An antibody Fv against a SpoVG family protein from Devosia

The target, a Devosia SpoVG family protein or one domain of it, had this sequence: MRVIQTHLMAPSGHRTGHTCLGFFDLELSSNVRLYKIALLRMRDGRFRSVAPYAGKNLAATFSPALAERITALALDAFGEHAHAA

The starting antibody Fv had these sequences: VH: DVQLQESGPSLVKPSQTLSLTCSVTGDSVKSGLWSWIRKFPGNRLEYMGYVFYDNIRFYNPSLKSRISITRDTSKNQYYLDLNSVTTEDTATYYCANFSGKYWGQGTLVTVSA VL: DIVLTQSPATLSVTPGNSVSLSCRASQSVYDLLHWYQQKSHESPRLLIKFVDERLSGIPSRFSGSGSGTDFTLSINSVETEDFGMYFCQQRRGNDLTFGGGTKLEIK

In silico complex, binder last:
């Protein structure tokens, strides 16, 4: 599992009071890539990763353990010079 | 290659502010998370905090209002300010990127009258 | 707060023998557990991230295992360059913490 690319953007307000910091693309496995996962900063200062919407629903949701791992990988990758392809 | 280098005073008096600079080459402090860690006598490591783009920060609760971590993107540097120091703040101070892949060499700061 | 307890505090070993270093978390950290080496007068060096993923350039004699609260760093056939301090670190949430360390020393 690895982050493919990251896209930092100016922080913007969120409907829940969280801040979107940018997006990243993730190779979940050799057979699955997820695109445009949002990196959020929560009100309590924690980070969270959220898949894009497909219509009214999220395109994916993550178990707690996987969500923590994905977020940790994203934070590492934002320090690694990843950028939009 | 990414390199980090700490600089600042090696001796600080109690009640003063400890101020350190981390100079970064081979990467930009504009993006990513940039950390300060310290090692006390007796080999205990403490994560002090980080700074991220747009002044997003985390500070270890044990350091509360005493700590400030800032950056200057035009100089490609980031900074540690620790207020109201005591002898218990004597440690080797490291700057590092968030992943822990790159560390400065460390600088010993002694707090003594 | 998540407390990491490393044991033993000191481990004496003859080069060529194998060792295991323990890190126990006070609550689950999932697989967000990393291992650092620090030799005398050097900065910490990240060896293994996410329990078992060696960084590039780390010798294959280093390996990690565990999950949740119990983690192990193993060194097969210890070499003289391996002596020093070993720290675990967890990164679950905002409370990033280190273990107290294990000193690996020559017997």

The site had a helical part, running from P64 to G79, and a largely hydrophobic patch of strands and loops that included L8, P11, L21 and F47. The antibody's light chain (LC) faced the helical part, with salt bridges to R69 and D76, while its heavy chain (HC) covered the patch and reached L75 and F78. Antibody residues carry HC or LC and are numbered sequentially along each chain; unprefixed residues are the target's.

All structures and binding effects here are model predictions, and experiments might show something different. Each candidate was made from, and compared with, the best design up to that point, called the parent sequence.

The first candidate, HC F52->W, gave stronger predicted binding. The phenylalanine had rested against L21, F47 and F78, and tryptophan kept those partners while reaching L39 and L75. Its larger ring probably filled this hydrophobic hollow better, although the HC G32 backbone hydrogen bond to F78 was lost, along with the packing of HC L33 on L75 and HC Y53 on L21. This became the parent sequence.

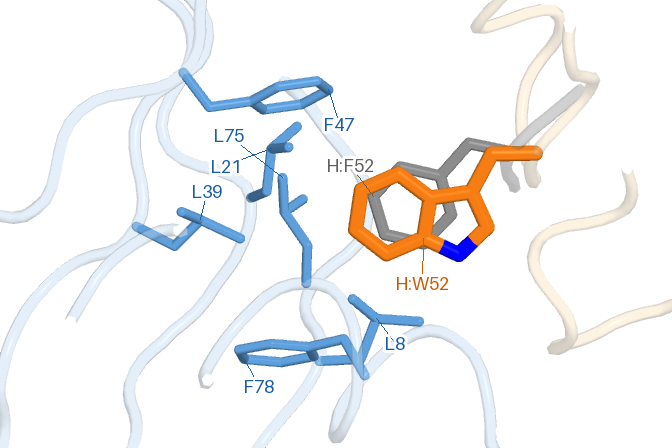
HC F52->W among L8, L21, L39, F47, L75 and F78, with the old side chain gray, the new one orange and target residues blue. Here and below, any dashes link polar atoms that lie close in one sampled model; the text goes by what most predictions agree on, which may be fewer bonds.

LC D31->E was expected to hurt. Aspartate had both lain against R69 and formed a salt bridge with it, whereas glutamate kept only the bridge. The charge was the same, so the shorter side chain seemed to fit the arginine more closely. The substitution was dropped.

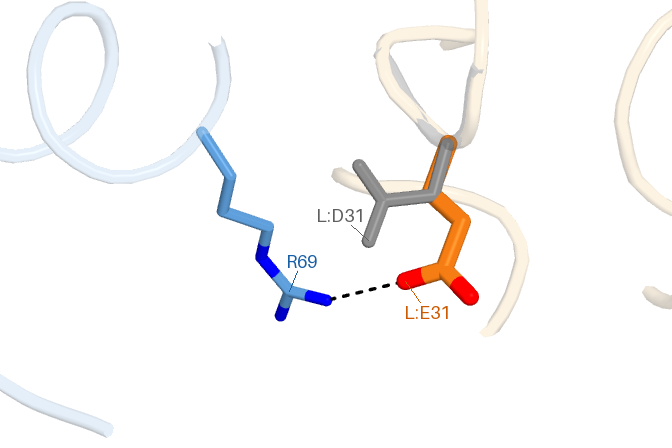
LC D31->E beside R69.

With LC L32->E, predicted binding was much weaker. Leucine had packed against E68 and R69, and the candidate had no reliable bound structure from which to read new contacts. Plausibly, glutamate removed a nonpolar cushion and put a negative charge too near E68. Leucine stayed.

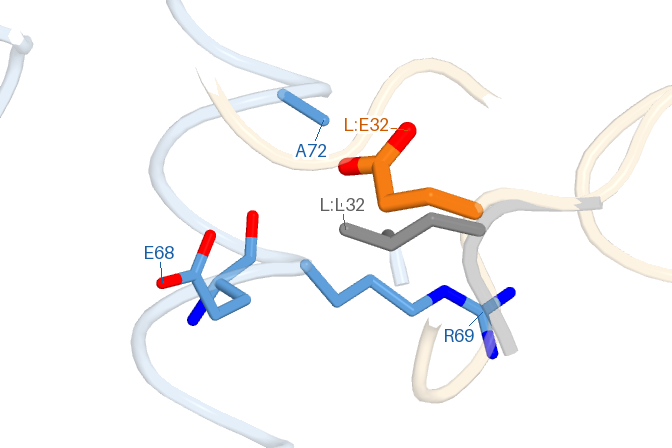
LC L32->E laid onto the parent's pose, with E68, R69 and A72.

HC L33->D + LC R91->P was expected to hurt badly. In the parent sequence, the HC L33 backbone hydrogen-bonded to G79 and LC R91 formed a salt bridge with D76. The candidate could not be placed on the target with confidence. Proline cannot make that bridge, and aspartate may have been unwelcome near L75, but the effects could not be separated. Neither was kept.

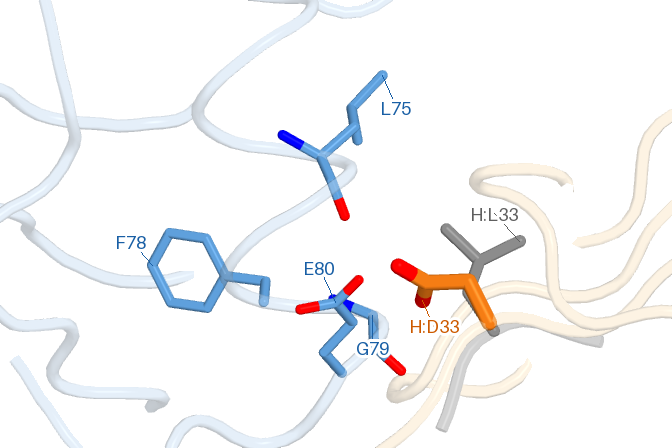
HC L33->D laid onto the parent's pose, near L75, F78, G79 and E80.

Predicted binding was weaker for HC G32->I + HC I56->L + LC Y30->N. Where glycine had only grazed G79, isoleucine reached L8, F78 and H81. However, HC L56 largely gave up its predecessor's packing on L21 and R41, and LC N30 traded ring contact with A65 and E68 for a hydrogen bond to E68. The lost packing may have outweighed the gains, which included an LC R92 salt bridge to E68. The parent sequence stood.

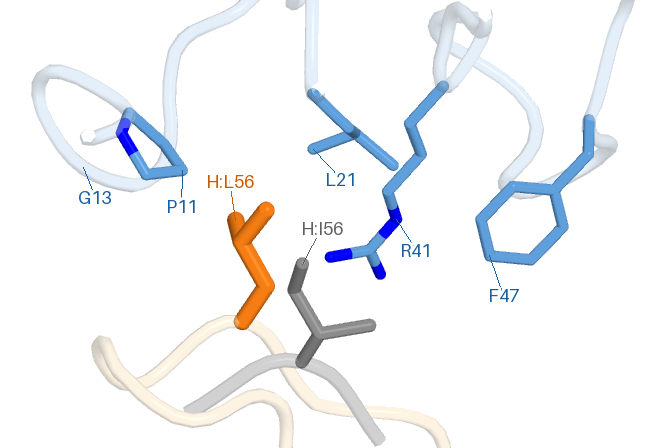
HC I56->L with P11, G13, L21, R41 and F47.

HC G32->N + LC R91->H was expected to hurt. Asparagine settled against G79 and hydrogen-bonded to its backbone, but histidine, shorter than arginine and mostly neutral, lost the bridge to D76 and found no lasting partner. New salt bridges from LC K49 to D76 and LC R92 to E68 apparently did not compensate, and the pair was discarded.

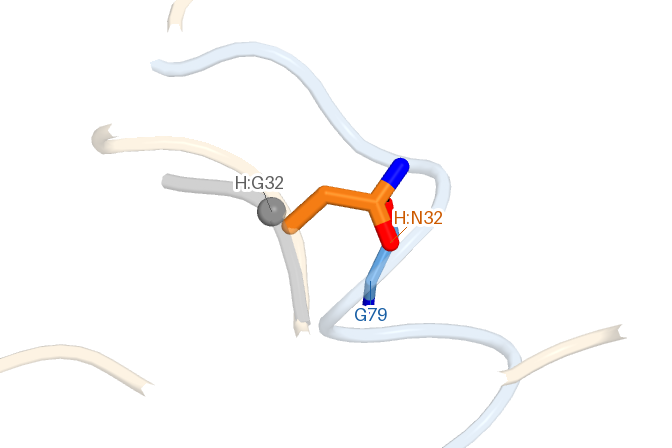
HC G32->N beside G79.

HC R57->D left predicted binding essentially unchanged. Both residues hydrogen-bonded to R41 through their backbone, which probably explained why even a charge reversal mattered so little. The parent sequence kept its arginine.

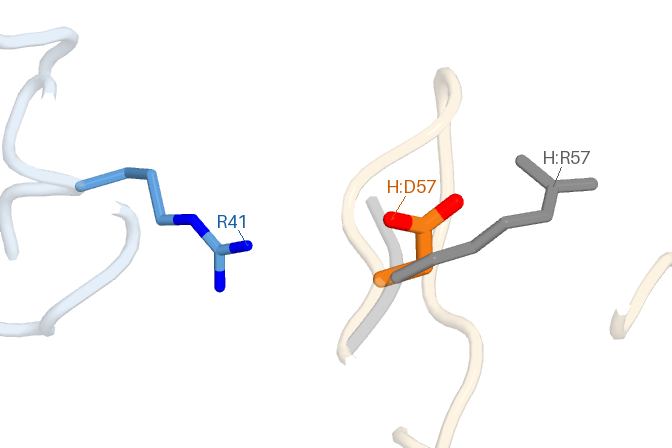
HC R57->D beside R41.

HC F98->Y + LC N94->Q was expected to help. Tyrosine lay on L75 just as phenylalanine had. The longer glutamine exchanged asparagine's hydrogen bond to the G45 backbone for packing on R46, and LC R92 gained a salt bridge to E68. That bridge had also appeared in candidates with weaker predicted binding, so it was no guarantee. Neither substitution could be credited alone, and both entered the parent sequence.

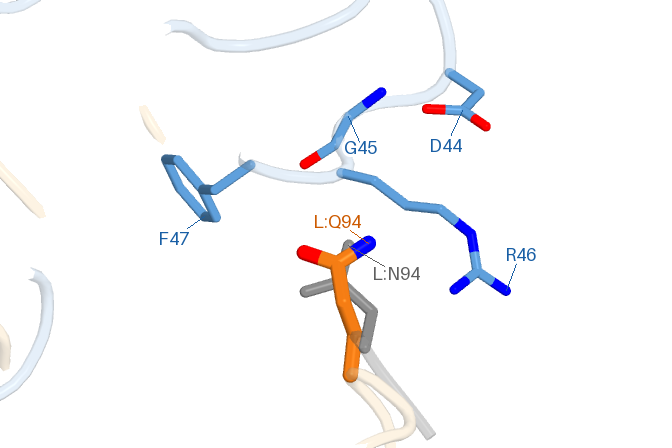
LC N94->Q with D44, G45, R46 and F47.

For HC Y53->F + HC Y98->F + LC D31->G, predicted binding was far weaker. HC F53 still touched L8 and P11 but, lacking the hydroxyl, lost the hydrogen bonds to the M9 and L21 backbones. Glycine gave up both the packing and the salt bridge with R69, while HC F98 remained on L75. Removing polar anchors from both chains at once was the likely cost, and none of this was carried forward.

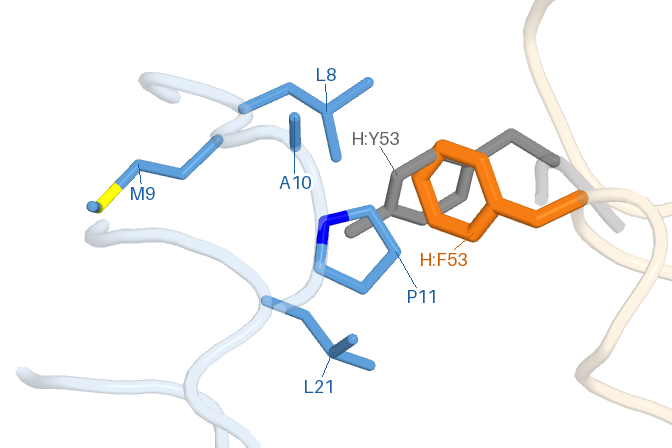
HC Y53->F with L8, M9, A10, P11 and L21.

HC S99->T + LC Y30->P also gave much weaker predicted binding. Serine had touched D76 and hydrogen-bonded to E80; threonine touched both but lost the bond. Proline made none of the tyrosine's contacts with P64, A65 and E68, and nearby LC L32 shifted from R69 to A72. Proline may have distorted the loop as well as removing a broad ring. Both substitutions were dropped.

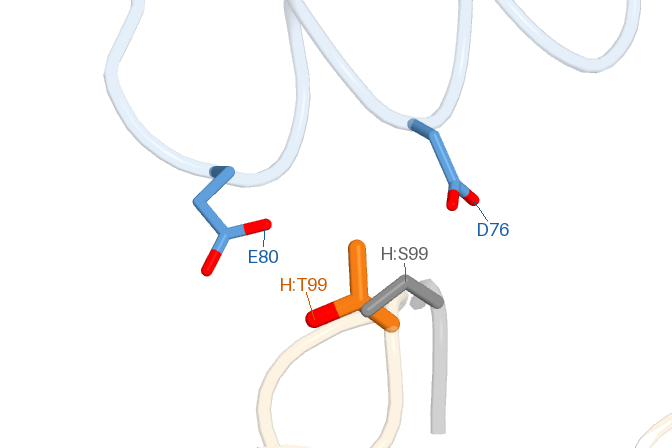
HC S99->T beside D76 and E80.

HC L33->F + LC Y30->G + LC F50->D was expected to hurt severely. No dependable complex emerged, so only the old contacts offered clues. The HC L33 backbone had bonded to G79, LC Y30 had covered P64, A65 and E68, and LC F50 had covered R69, A72 and L73. Stripping both rings from the helical surface was a plausible cause. The parent sequence was retained.

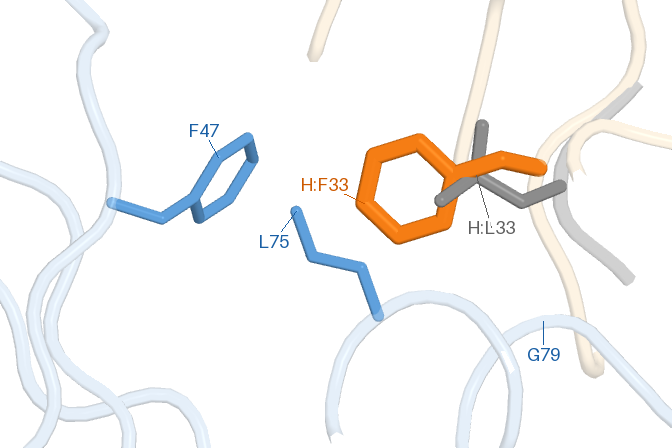
HC L33->F laid onto the parent's pose, near F47, L75 and G79.

HC Y50->R weakened predicted binding. Tyrosine had packed against F47, whereas arginine merely brushed G45, and HC W52 lost contact with L8 and L39. A flexible, charged side chain seemed a poor replacement for a ring here, even though HC D54 gained a salt bridge to R41. Tyrosine stayed.

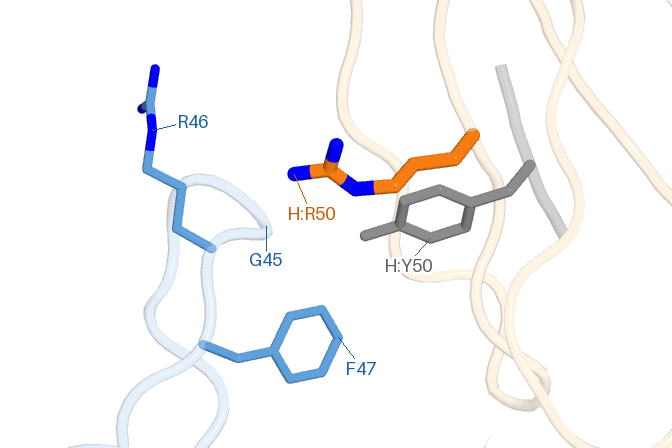
HC Y50->R with G45, R46 and F47.

HC Y53->N was expected to hurt. Tyrosine had lain on L8 and P11 while bonding to the M9 and L21 backbones. Asparagine held no steady contact, and HC W52 slipped off L8 and L75. Although asparagine can form hydrogen bonds, it was probably too short to reach these partners, and it was not kept.

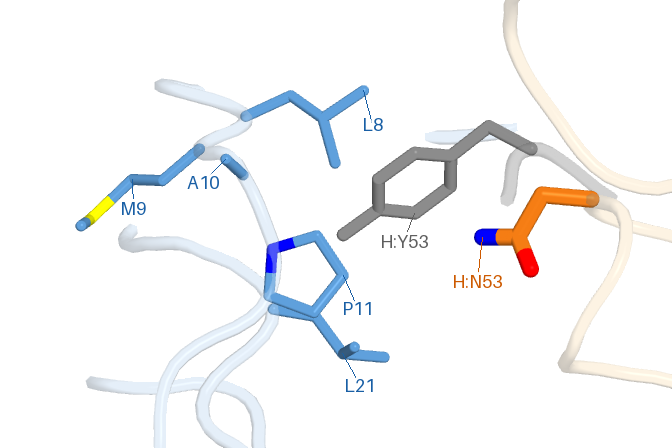
HC Y53->N with L8, M9, A10, P11 and L21.

With HC L33->F + HC D54->T + LC R92->K, predicted binding was weaker. Phenylalanine packed on F47, L75 and G79, in place of leucine's backbone bond to G79, and threonine stayed on P11 as aspartate had. Lysine lost arginine's salt bridge and hardly reached E68. That loss may have mattered, or the ring may have crowded its neighbours; the contacts did not settle which. The parent sequence was unchanged.

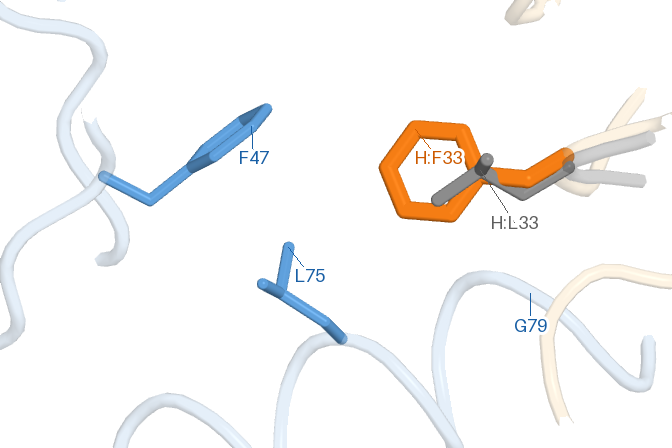
HC L33->F with F47, L75 and G79.

HC S31->Y + HC G32->L + HC D54->A produced stronger predicted binding. Serine had only skimmed F78 and H81, and glycine G79. Now tyrosine packed on L8 and leucine on G79 and E80. Alanine kept the contact with P11 without a charge, and HC Y53 gained packing on M9. Wider nonpolar coverage probably helped, though no single substitution could claim the gain. All three joined the parent sequence.

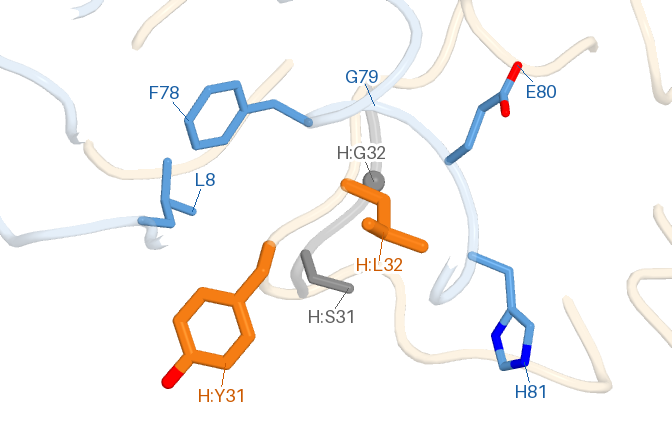
HC G32->L and HC S31->Y with L8, F78, G79, E80 and H81.

HC G26->M + HC L33->N + HC Y53->F was expected to hurt greatly. HC position 26 had no stable target contact before or after. Asparagine only grazed L75, F78 and G79, where leucine had packed on G79. HC F53 lay on L8 and F78, having lost M9, P11, L21 and the hydrogen bonds. HC Y31, HC Y50 and HC W52 lost contacts too, suggesting that the whole patch had loosened. The candidate was set aside.

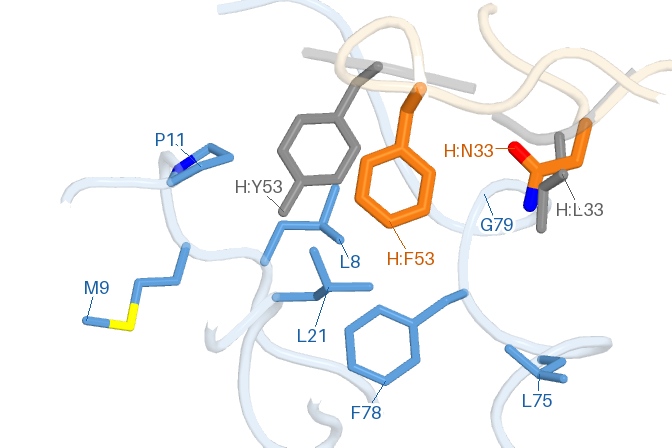
HC Y53->F and HC L33->N with L8, M9, P11, L21, L75, F78 and G79.

The best design overall therefore carried HC S31->Y + HC G32->L + HC F52->W + HC D54->A + HC F98->Y + LC N94->Q. Its predicted binding was far stronger than that of the starting Fv, and its interface was modelled with confidence.

Its sequences were: VH: DVQLQESGPSLVKPSQTLSLTCSVTGDSVKYLLWSWIRKFPGNRLEYMGYVWYANIRFYNPSLKSRISITRDTSKNQYYLDLNSVTTEDTATYYCANYSGKYWGQGTLVTVSA VL: DIVLTQSPATLSVTPGNSVSLSCRASQSVYDLLHWYQQKSHESPRLLIKFVDERLSGIPSRFSGSGSGTDFTLSINSVETEDFGMYFCQQRRGQDLTFGGGTKLEIK

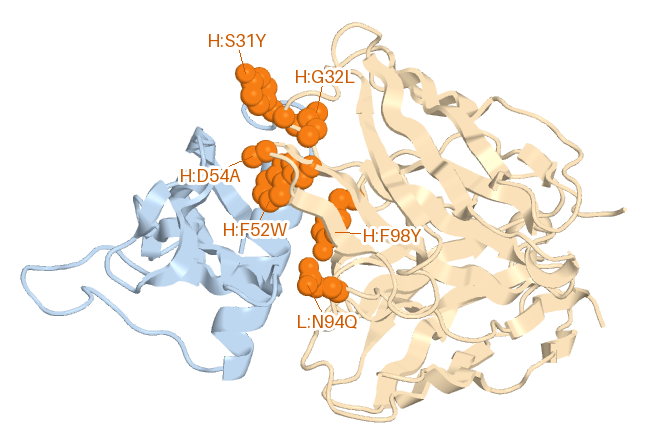
The whole final complex, with the target pale blue, the antibody pale orange and the side chains that differ from the start as orange spheres.

On the hydrophobic patch, the predictions favored aromatic HC side chains: tryptophan at 52 among L21, L39, F47, L75 and F78, tyrosine at 50 against F47, and tyrosine at 53, long enough to pack on L8 and P11 and bond to the target backbone. Around these, with evidence only from combined substitutions, they favored HC Y31, HC L32, HC L33, HC A54, HC I56, HC Y98, HC S99 and LC Q94.

Along the helical part, they favored nonpolar packing alongside matched charges. LC D31 and LC L32 had the most direct support, as a short acid for R69 and a hydrophobic side chain against E68 and R69. Combined substitutions also pointed to rings at LC 30 and LC 50, and to arginines at LC 91 and LC 92 for D76 and E68.

The predictions argued against putting a charge in place of LC L32 or HC Y50, lengthening LC D31, and replacing HC Y53, whether with a short polar residue or, in combinations, with phenylalanine. They also discouraged giving up the LC rings, since every candidate that did so had weaker predicted binding.